# Shaping a nanobody against a putative gamma-glutamylcyclotransferase

A phenylalanine sits among a methionine and two glutamates on a helix of the target, a putative gamma-glutamylcyclotransferase from Chlorellaceae. Beside this helix lie an acidic loop and a loop carrying two adjacent glutamines, and together they form the site studied here. All structures are computed models of the complex, and all outcomes are predictions drawn from them rather than measurements.

Target sequence: MVVLPSRSGIDLGSERLRHRFTIGWALMTDIFVYGTLQYPEVLRALIGRVPDLTPATLTGYRRYCVSQQVFPAIIPGEADDSVKGYTLYGLNAHEVKVMDEFESEEYVKTAGAVLNAETGRPESVLYYVWHPSLESQLERRSWSPEAFREQHLQAYTKMCIEFAAELRSRAQW

Starting nanobody: QVQLQESGGGLVQPGGSLRLSCAASGTILLNSYMGWYRQAPGKERELVASIIKKNVTKYAESVEGRFTISRDNVKNTLYLQMNSLKPEDTAMYYCRDEFFDSWGQGTQVTVSS

Predicted structure:
Amino acid sequence: MVVLPSRSGIDLGSERLRHRFTIGWALMTDIFVYGTLQYPEVLRALIGRVPDLTPATLTGYRRYCVSQQVFPAIIPGEADDSVKGYTLYGLNAHEVKVMDEFESEEYVKTAGAVLNAETGRPESVLYYVWHPSLESQLERRSWSPEAFREQHLQAYTKMCIEFAAELRSRAQW
Amino acid sequence: QVQLQESGGGLVQPGGSLRLSCAASGTILLNSYMGWYRQAPGKERELVASIIKKNVTKYAESVEGRFTISRDNVKNTLYLQMNSLKPEDTAMYYCRDEFFDSWGQGTQVTVSS
């Protein structure tokens, strides 16, 4: 028996298929990630799996270091500025809730489009933008994915494991 | 690189309260992962409480409901509010930056009647 997931083919009006499609497709979200959430180790720690992902580019934004932190943030930049990252496909509502809690109120979940690096086509996504009231906490230097991976990824993943474990211990998680 | 300084310890009667402070200096200000540990005489150092990101907290079972970890980002200070203190809470208390694996020198808490 072969089970083939599909994001299309919602059968409008079918009560018998509604439960299966609601679980599989109606609650699915695509998120562009550009910082610590782009690493498989972090994703596995937070949501228990690595979603399908593709390289992508978000235009009109710049990525900076956050003062005293090992993670980055983006804010609007010039039209020709861009941020490279990955689109994560097919996140369910619980996974999005975990990611929203992890980013907390310091980021604003924003809707927009990214360019899929493999197809060259725009895709609608959500992404986390640094709250405008907190811009003074940004250092005006670019964040290095390579430096983070080499220097901080292991410790950061350990923190993410503890974060997710504590979150799961709460009654409403 | 990072210096942590605990304060607020002392001698207190059972049922009393203390608030420990941990002041951070150097380059660490808005840390994502901090904790309080304690070591009683003859025992191994144990986690008392931790705070992860902004507000995800964890407590040892022996202190849950009595102790509260918090921080003040303006003062760059981590706190441990300790209420309903018991003799078994007597220990040297240490502040730790879990991310950079840095420890303070400790502050003594003694609970005796």
């Amino acid at each position: 028996m072969v089970v083939l997931p599909s994001r299309s083919g919602i059968d409008l009006g079918s009560e018998r298929l509604r439960h299966r499609f609601t679980i599989g497709w109606a609650l699915m979200t695509d998120i562009f990630v550009y910082g610590t959430l782009q690493y498989p180790e972090v994703l596995r720690a937070l949501i228990g799996r690595v979603p399908d992902l593709t390289p992508a580019t978000l235009t009109g934004y710049r990525r900076y270091c956050v003062s005293q932190q090992v993670f980055p943030a983006i804010i609007p930049g010039e039209a020709d500025d861009s941020v490279k990252g990955y689109t994560l496909y097919g996140l369910n509502a619980h996974e999005v809730k975990v990611m929203d809690e992890f980013e907390s109120e310091e980021y604003v979940k924003t809707a927009g489009a990214v360019l899929n690096a493999e197809t060259g086509r725009p895709e609608s996504v959500l992404y986390y933008v640094w709250h405008p009231s907190l811009e003074s906490q940004l250092e005006r230097r670019s964040w290095s994915p390579e430096a983070f991976r080499e220097q901080h990824l292991q410790a950061y993943t350990k923190m993410c494991i503890e974060f997710a474990a504590e979150l799961r211990s709460r009654a409403q998680w | 690189q990072v210096q942590l300084q605990e304060s607020g310890g002392g001698l207190v009667q059972p049922g009393g309260s203390l608030r420990l402070s941990c002041a951070a200096s150097g380059t660490i200000l808005l840390n994502s992962y901090m904790g309080w540990y304690r070591q009683a005489p003859g025992k191994e150092r144990e986690l008392v409480a931790s705070i992860i990101k902004k507000n995800v907290t964890k407590y040892a079972e022996s202190v849950e409901g009595r102790f509260t970890i918090s921080r003040d980002n303006v003062k760059n200070t981590l706190y441990l509010q300790m209420n309903s203190l018991k003799p078994e809470d007597t220990a040297m208390y240490y502040c730790r930056d879990e991310f950079f694996d840095s420890w303070g020198q400790g502050t003594q808490v003694t609970v005796s009647s």

Residues are numbered sequentially along each chain, without an antibody numbering scheme. Each trial makes substitutions in the parent, the best binder so far, and is compared with it.

## CDR1 and CDR2 at the target's loops

Trial 1 substitutes I to L at position 28 in CDR1 and K to V at position 53 in CDR2, and predicted affinity falls. In the parent, I28 only grazes target Q68, whereas K53 lies against target F102 and F163 and hydrogen bonds to the F102 backbone. The variant has no reliable pose. Valine lacks lysine's reach and amino group, a plausible cause, although the substitutions are not tested separately.

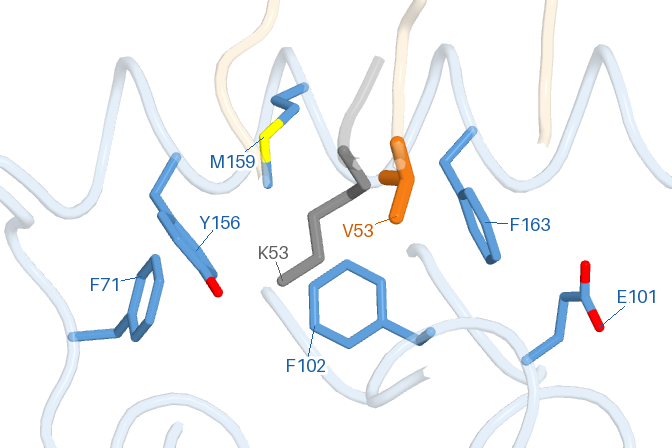
K to V at position 53 near target F102 and F163, with the old side chain gray, the new one orange and target residues blue. These views use one predicted model apiece and draw its polar contacts as dashes; the description keeps to bonds found in a majority of the models.

Trial 2 pairs I to W at position 28 with N to Y at position 31, and computed binding goes down. The original CDR1 residues merely brush target Q68 and Q69, respectively. Two aromatic rings may be hard to accommodate there, but the variant's placement is too uncertain to tell.

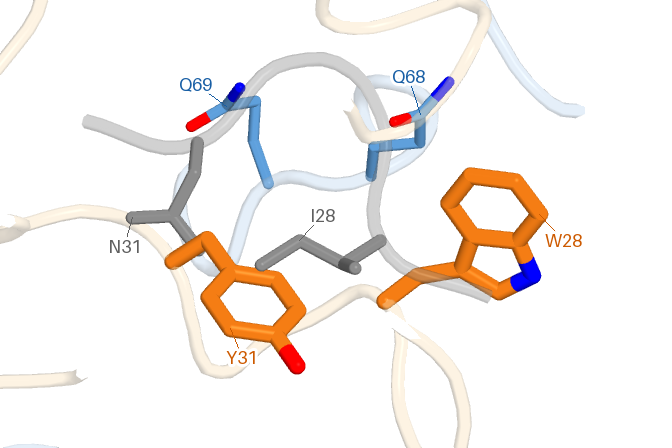
I to W at position 28 and N to Y at position 31, beside target Q68 and Q69.

## The helical face and its margins

In trial 3, I to M at position 52 with F to S at position 99 is predicted to be harmful. Binder I52 in CDR2 rests on target M159, E162 and F163, while F99 in CDR3 covers target V70, A155 and Y156. No dependable pose remains, perhaps because a flexible methionine and a small, polar serine disturb two packing sites at once.

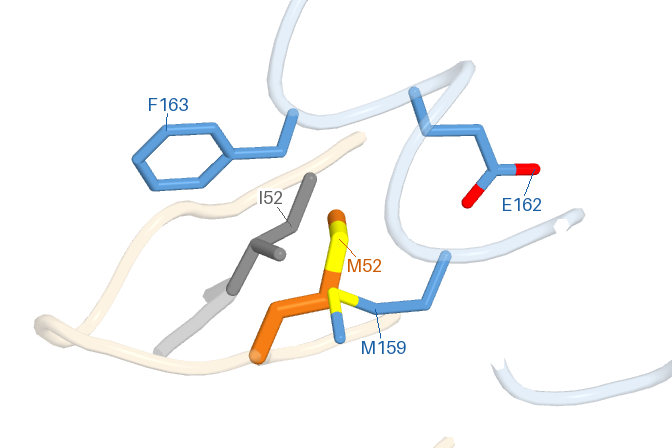
I to M at position 52, facing target M159, E162 and F163.

Trial 4 makes T to N at position 27 and F to Y at position 99, leaving predicted affinity about the same. Binder position 27 loses its backbone hydrogen bond to target Q68. The tyrosine keeps target A155 and Y156, gives up V70, and both touches and hydrogen bonds to H152. Gains and losses may cancel, and the parent is retained.

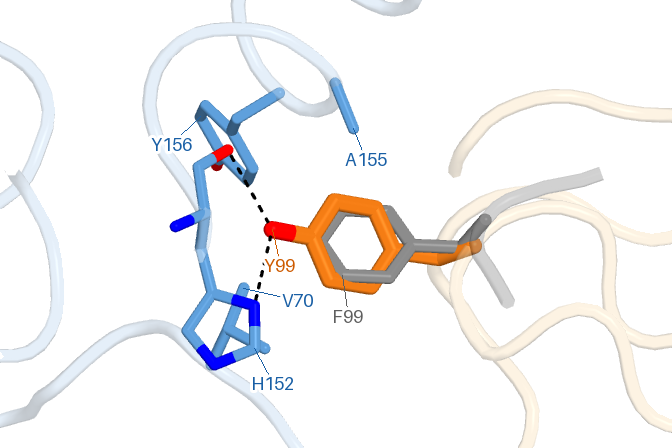
F to Y at position 99, among target V70, H152, A155 and Y156.

With L to F at position 29 and K to R at position 58, predicted affinity falls in trial 5. Binder L29 has no consistent target contact, and K58 leans on target E166. The variant cannot be placed with confidence, and since arginine preserves the charge, the contacts do not explain the loss.

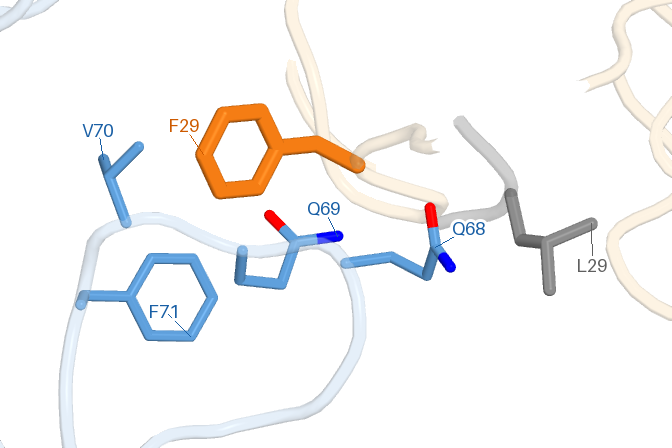
L to F at position 29, laid onto the parent's pose near target Q68 through F71.

Trial 6, L to D at position 29 with Y to L at position 33, is predicted to be harmful. Binder Y33 lies against target M159 and E162, and the variant finds no convincing pose. Leucine may cover that surface less well than a ring, or a charge at position 29 may unsettle CDR1. The starting design remains the parent.

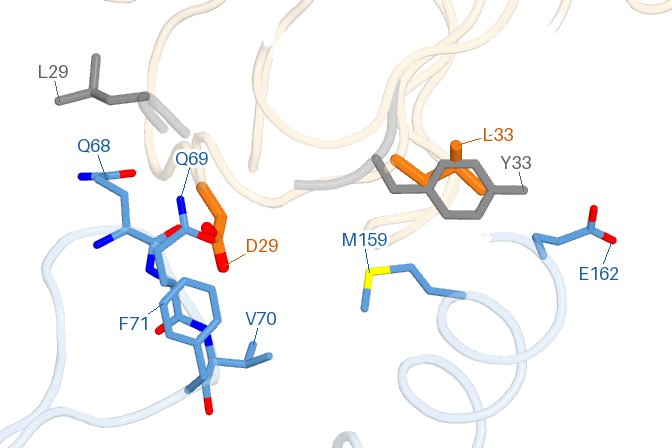
L to D at position 29 and Y to L at position 33, laid onto the parent's pose near target Q68, Q69, M159 and E162.

Trial 7 combines N to I at position 31 with F to T at position 99, and computed binding goes up. Binder I31 has no stable contact, while T99 keeps target A155, releases V70 and Y156, and hydrogen bonds through its backbone to target K158. The pose shifts: binder K54 gains a salt bridge to target E106, binder N55 bonds to the backbone of target E101, and the backbone of binder T57 bonds to target R170. These gains seem to outweigh losses such as binder T27's bond to target Q68. Both substitutions are carried forward.

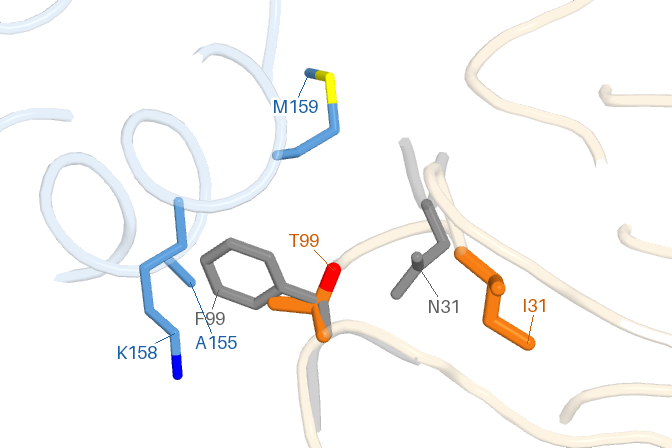
F to T at position 99 and N to I at position 31, with the old binder laid onto the new pose by target A155, K158 and M159.

In trial 8, L to F at position 30 and I to L at position 52 make predicted affinity fall sharply. Binder L30 only skims target Q68 and Q69, whereas I52 still sits on target M159, E162 and F163. The variant lacks a trustworthy pose. Leucine and isoleucine are isomers, so side-chain shape may matter at position 52, though the added ring could also be responsible.

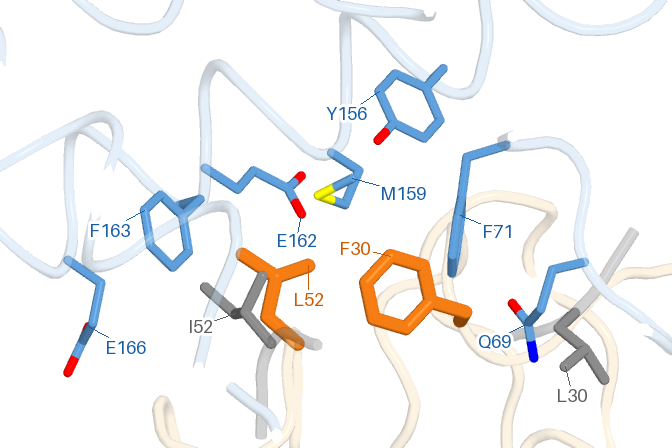
I to L at position 52 and L to F at position 30, with target Q69, M159, E162 and F163.

## The polar edges

Trial 9 introduces L to S at position 30 and N to H at position 55, a pair predicted to be helpful. Serine gives up leucine's faint contact with the target glutamines. Binder N55 hydrogen bonds to both backbone and side chain of target E101, and histidine keeps only the backbone bond in this model. The contacts leave the gain unexplained. This variant becomes the parent.

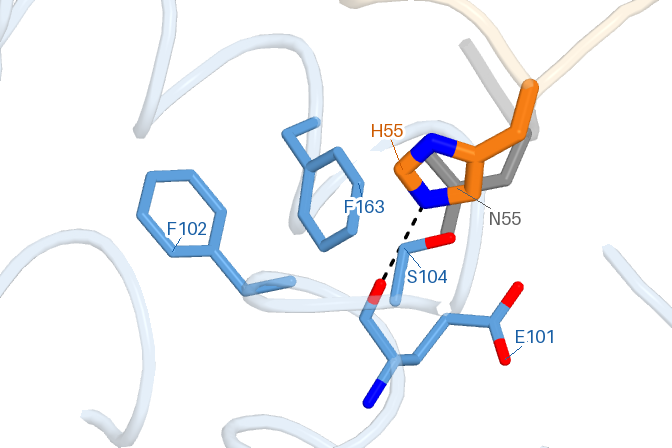
N to H at position 55, near target E101, F102, S104 and F163.

After I to N at position 28 and T to G at position 57 in trial 10, computed binding goes down steeply. In the parent, I28 now rests against target Q68 and Q69, and the T57 backbone bonds to target R170. No reliable pose emerges. Glycine could make the same bond, so added flexibility in CDR2 or lost packing in CDR1 may be the cause.

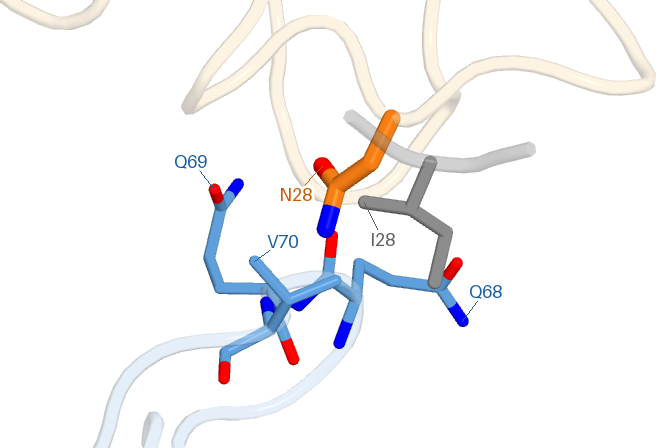
I to N at position 28, laid onto the parent's pose beside target Q68, Q69 and V70.

## CDR2 along the helix

Trial 11, I to R at position 52 with K to N at position 58, is predicted to be very harmful. Binder K58 by now scarcely reaches target E166, while I52 keeps its place on the helix. The variant's position is uncertain, but a long, charged arginine probably suits target M159 and F163 poorly, even with E162 nearby.

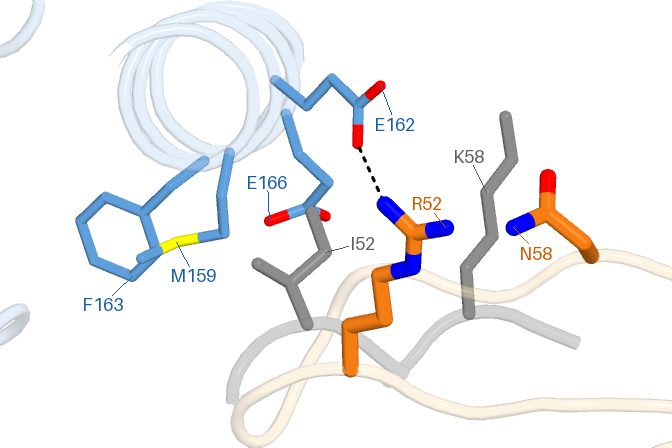
I to R at position 52 and K to N at position 58, opposite target M159, E162, F163 and E166.

Trial 12 makes V to L at position 56 and T to I at position 99, and predicted affinity rises. Leucine retains valine's contacts with target F163 and E166 and extends to L167 and R170. Isoleucine preserves the contact with target A155 and the backbone bond to K158, adding packing against K158 and M159. Elsewhere, binder H55 meets target F163 and binder S30 bonds to the backbone of target Q68. Broader nonpolar coverage of the helix is the likely benefit, and both substitutions are kept.

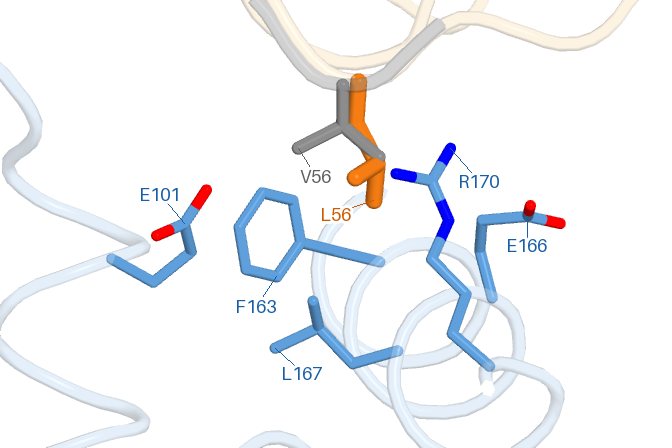
V to L at position 56, against target F163, E166, L167 and R170.

With I to Y at position 52 and H to R at position 55, computed binding goes down greatly in trial 13. Tyrosine keeps isoleucine's partners and adds a hydrogen bond to target E162. Arginine trades histidine's hydrogen bonds to target E101 and contact with F163 for salt bridges to E101 and E105. However, the pose shifts, and binder S30 loses target Q68 while binder I31 loses the packing it has acquired on target V70 and Y156. The new polar contacts may not compensate for this disturbance of CDR1.

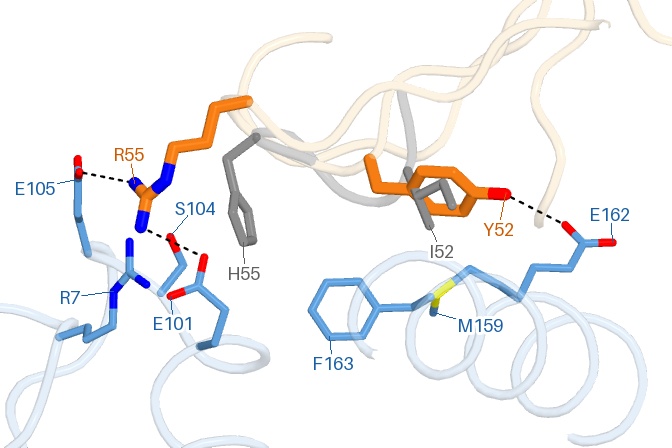
I to Y at position 52 and H to R at position 55, with target E101, E105, M159, E162 and F163.

Trial 14 substitutes I to N at position 52 and L to V at position 56, and predicted affinity falls far below the parent's. Both original residues press on the helix around target F163, and the variant has no credible pose. Valine served at position 56 in earlier parents, so suspicion falls mainly on the polar asparagine facing a largely nonpolar patch.

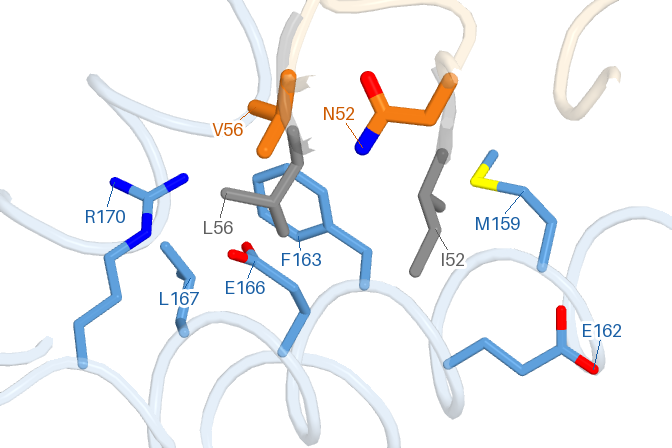
L to V at position 56 and I to N at position 52, along target M159, F163, E166 and L167.

## CDR1 and CDR3 at the glutamine loop

In trial 15, I to S at position 28, S to R at position 30 and F to R at position 100 are together predicted to be helpful. Binder position 28 exchanges packing on target V70 for backbone hydrogen bonds to Q68 and Q69. Position 30 loses its bonds to those glutamines and only brushes target E106 and Q137. Position 100 leaves target A155 and bonds to the Q68 backbone. As the pose shifts, binder I31 leaves target V70 and Y156, meets E106 and bonds through its backbone to Q69. The rearranged hydrogen bonding may explain the gain, though no single substitution can be credited. All three are kept.

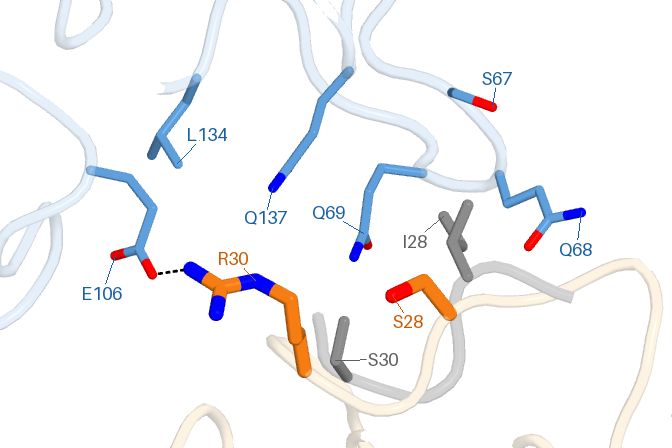
I to S at position 28 and S to R at position 30, with the old binder laid onto the new pose near target Q68, Q69, E106 and Q137.

## The whole interface

The design from trial 15 is the best overall, with predicted binding far better than that of the start. It carries the new residues S28, R30, I31, H55, L56, I99 and R100.

Final nanobody: QVQLQESGGGLVQPGGSLRLSCAASGTSLRISYMGWYRQAPGKERELVASIIKKHLTKYAESVEGRFTISRDNVKNTLYLQMNSLKPEDTAMYYCRDEIRDSWGQGTQVTVSS

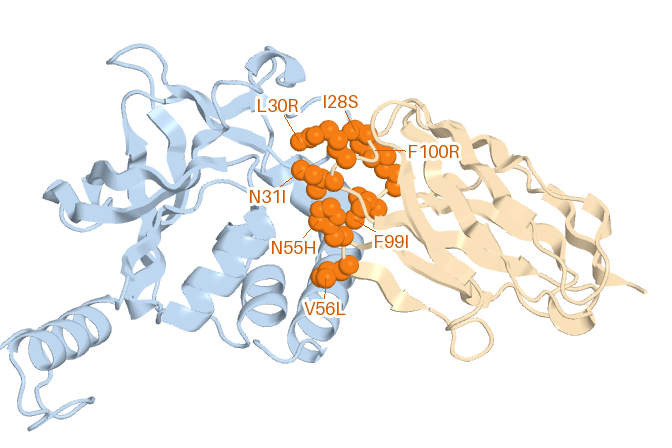
The final complex, with the target pale blue, the binder pale orange and side chains that differ from the start as orange spheres.

The predictions favor a binder that covers the target's helical face with aliphatic side chains: I52 against target E162 and F163, L56 against F163 and E166, and I99 among V70, H152, A155, Y156 and M159. Binder Y33 adds a ring against target K158 and M159, and the long side chain of binder K53 spans target F102, M159 and F163. Around this core, the favored design pairs lysines with acids, binder K54 with target E105 and E106 and binder K58 with target E162. It holds the glutamine loop through hydrogen bonds from binder R100 and the backbones of S28 and I31. Binder R96 remains close to the like charge of target K158, a possible liability.

The predictions most consistently disfavor replacing I52, although every replacement comes with a second substitution. More tentatively, they argue against shortening Y33 or K53, altering L29 or K58, and placing glycine at position 57. They also caution against adding salt bridges or hydrogen bonds at one site without checking what a shift in pose costs at another.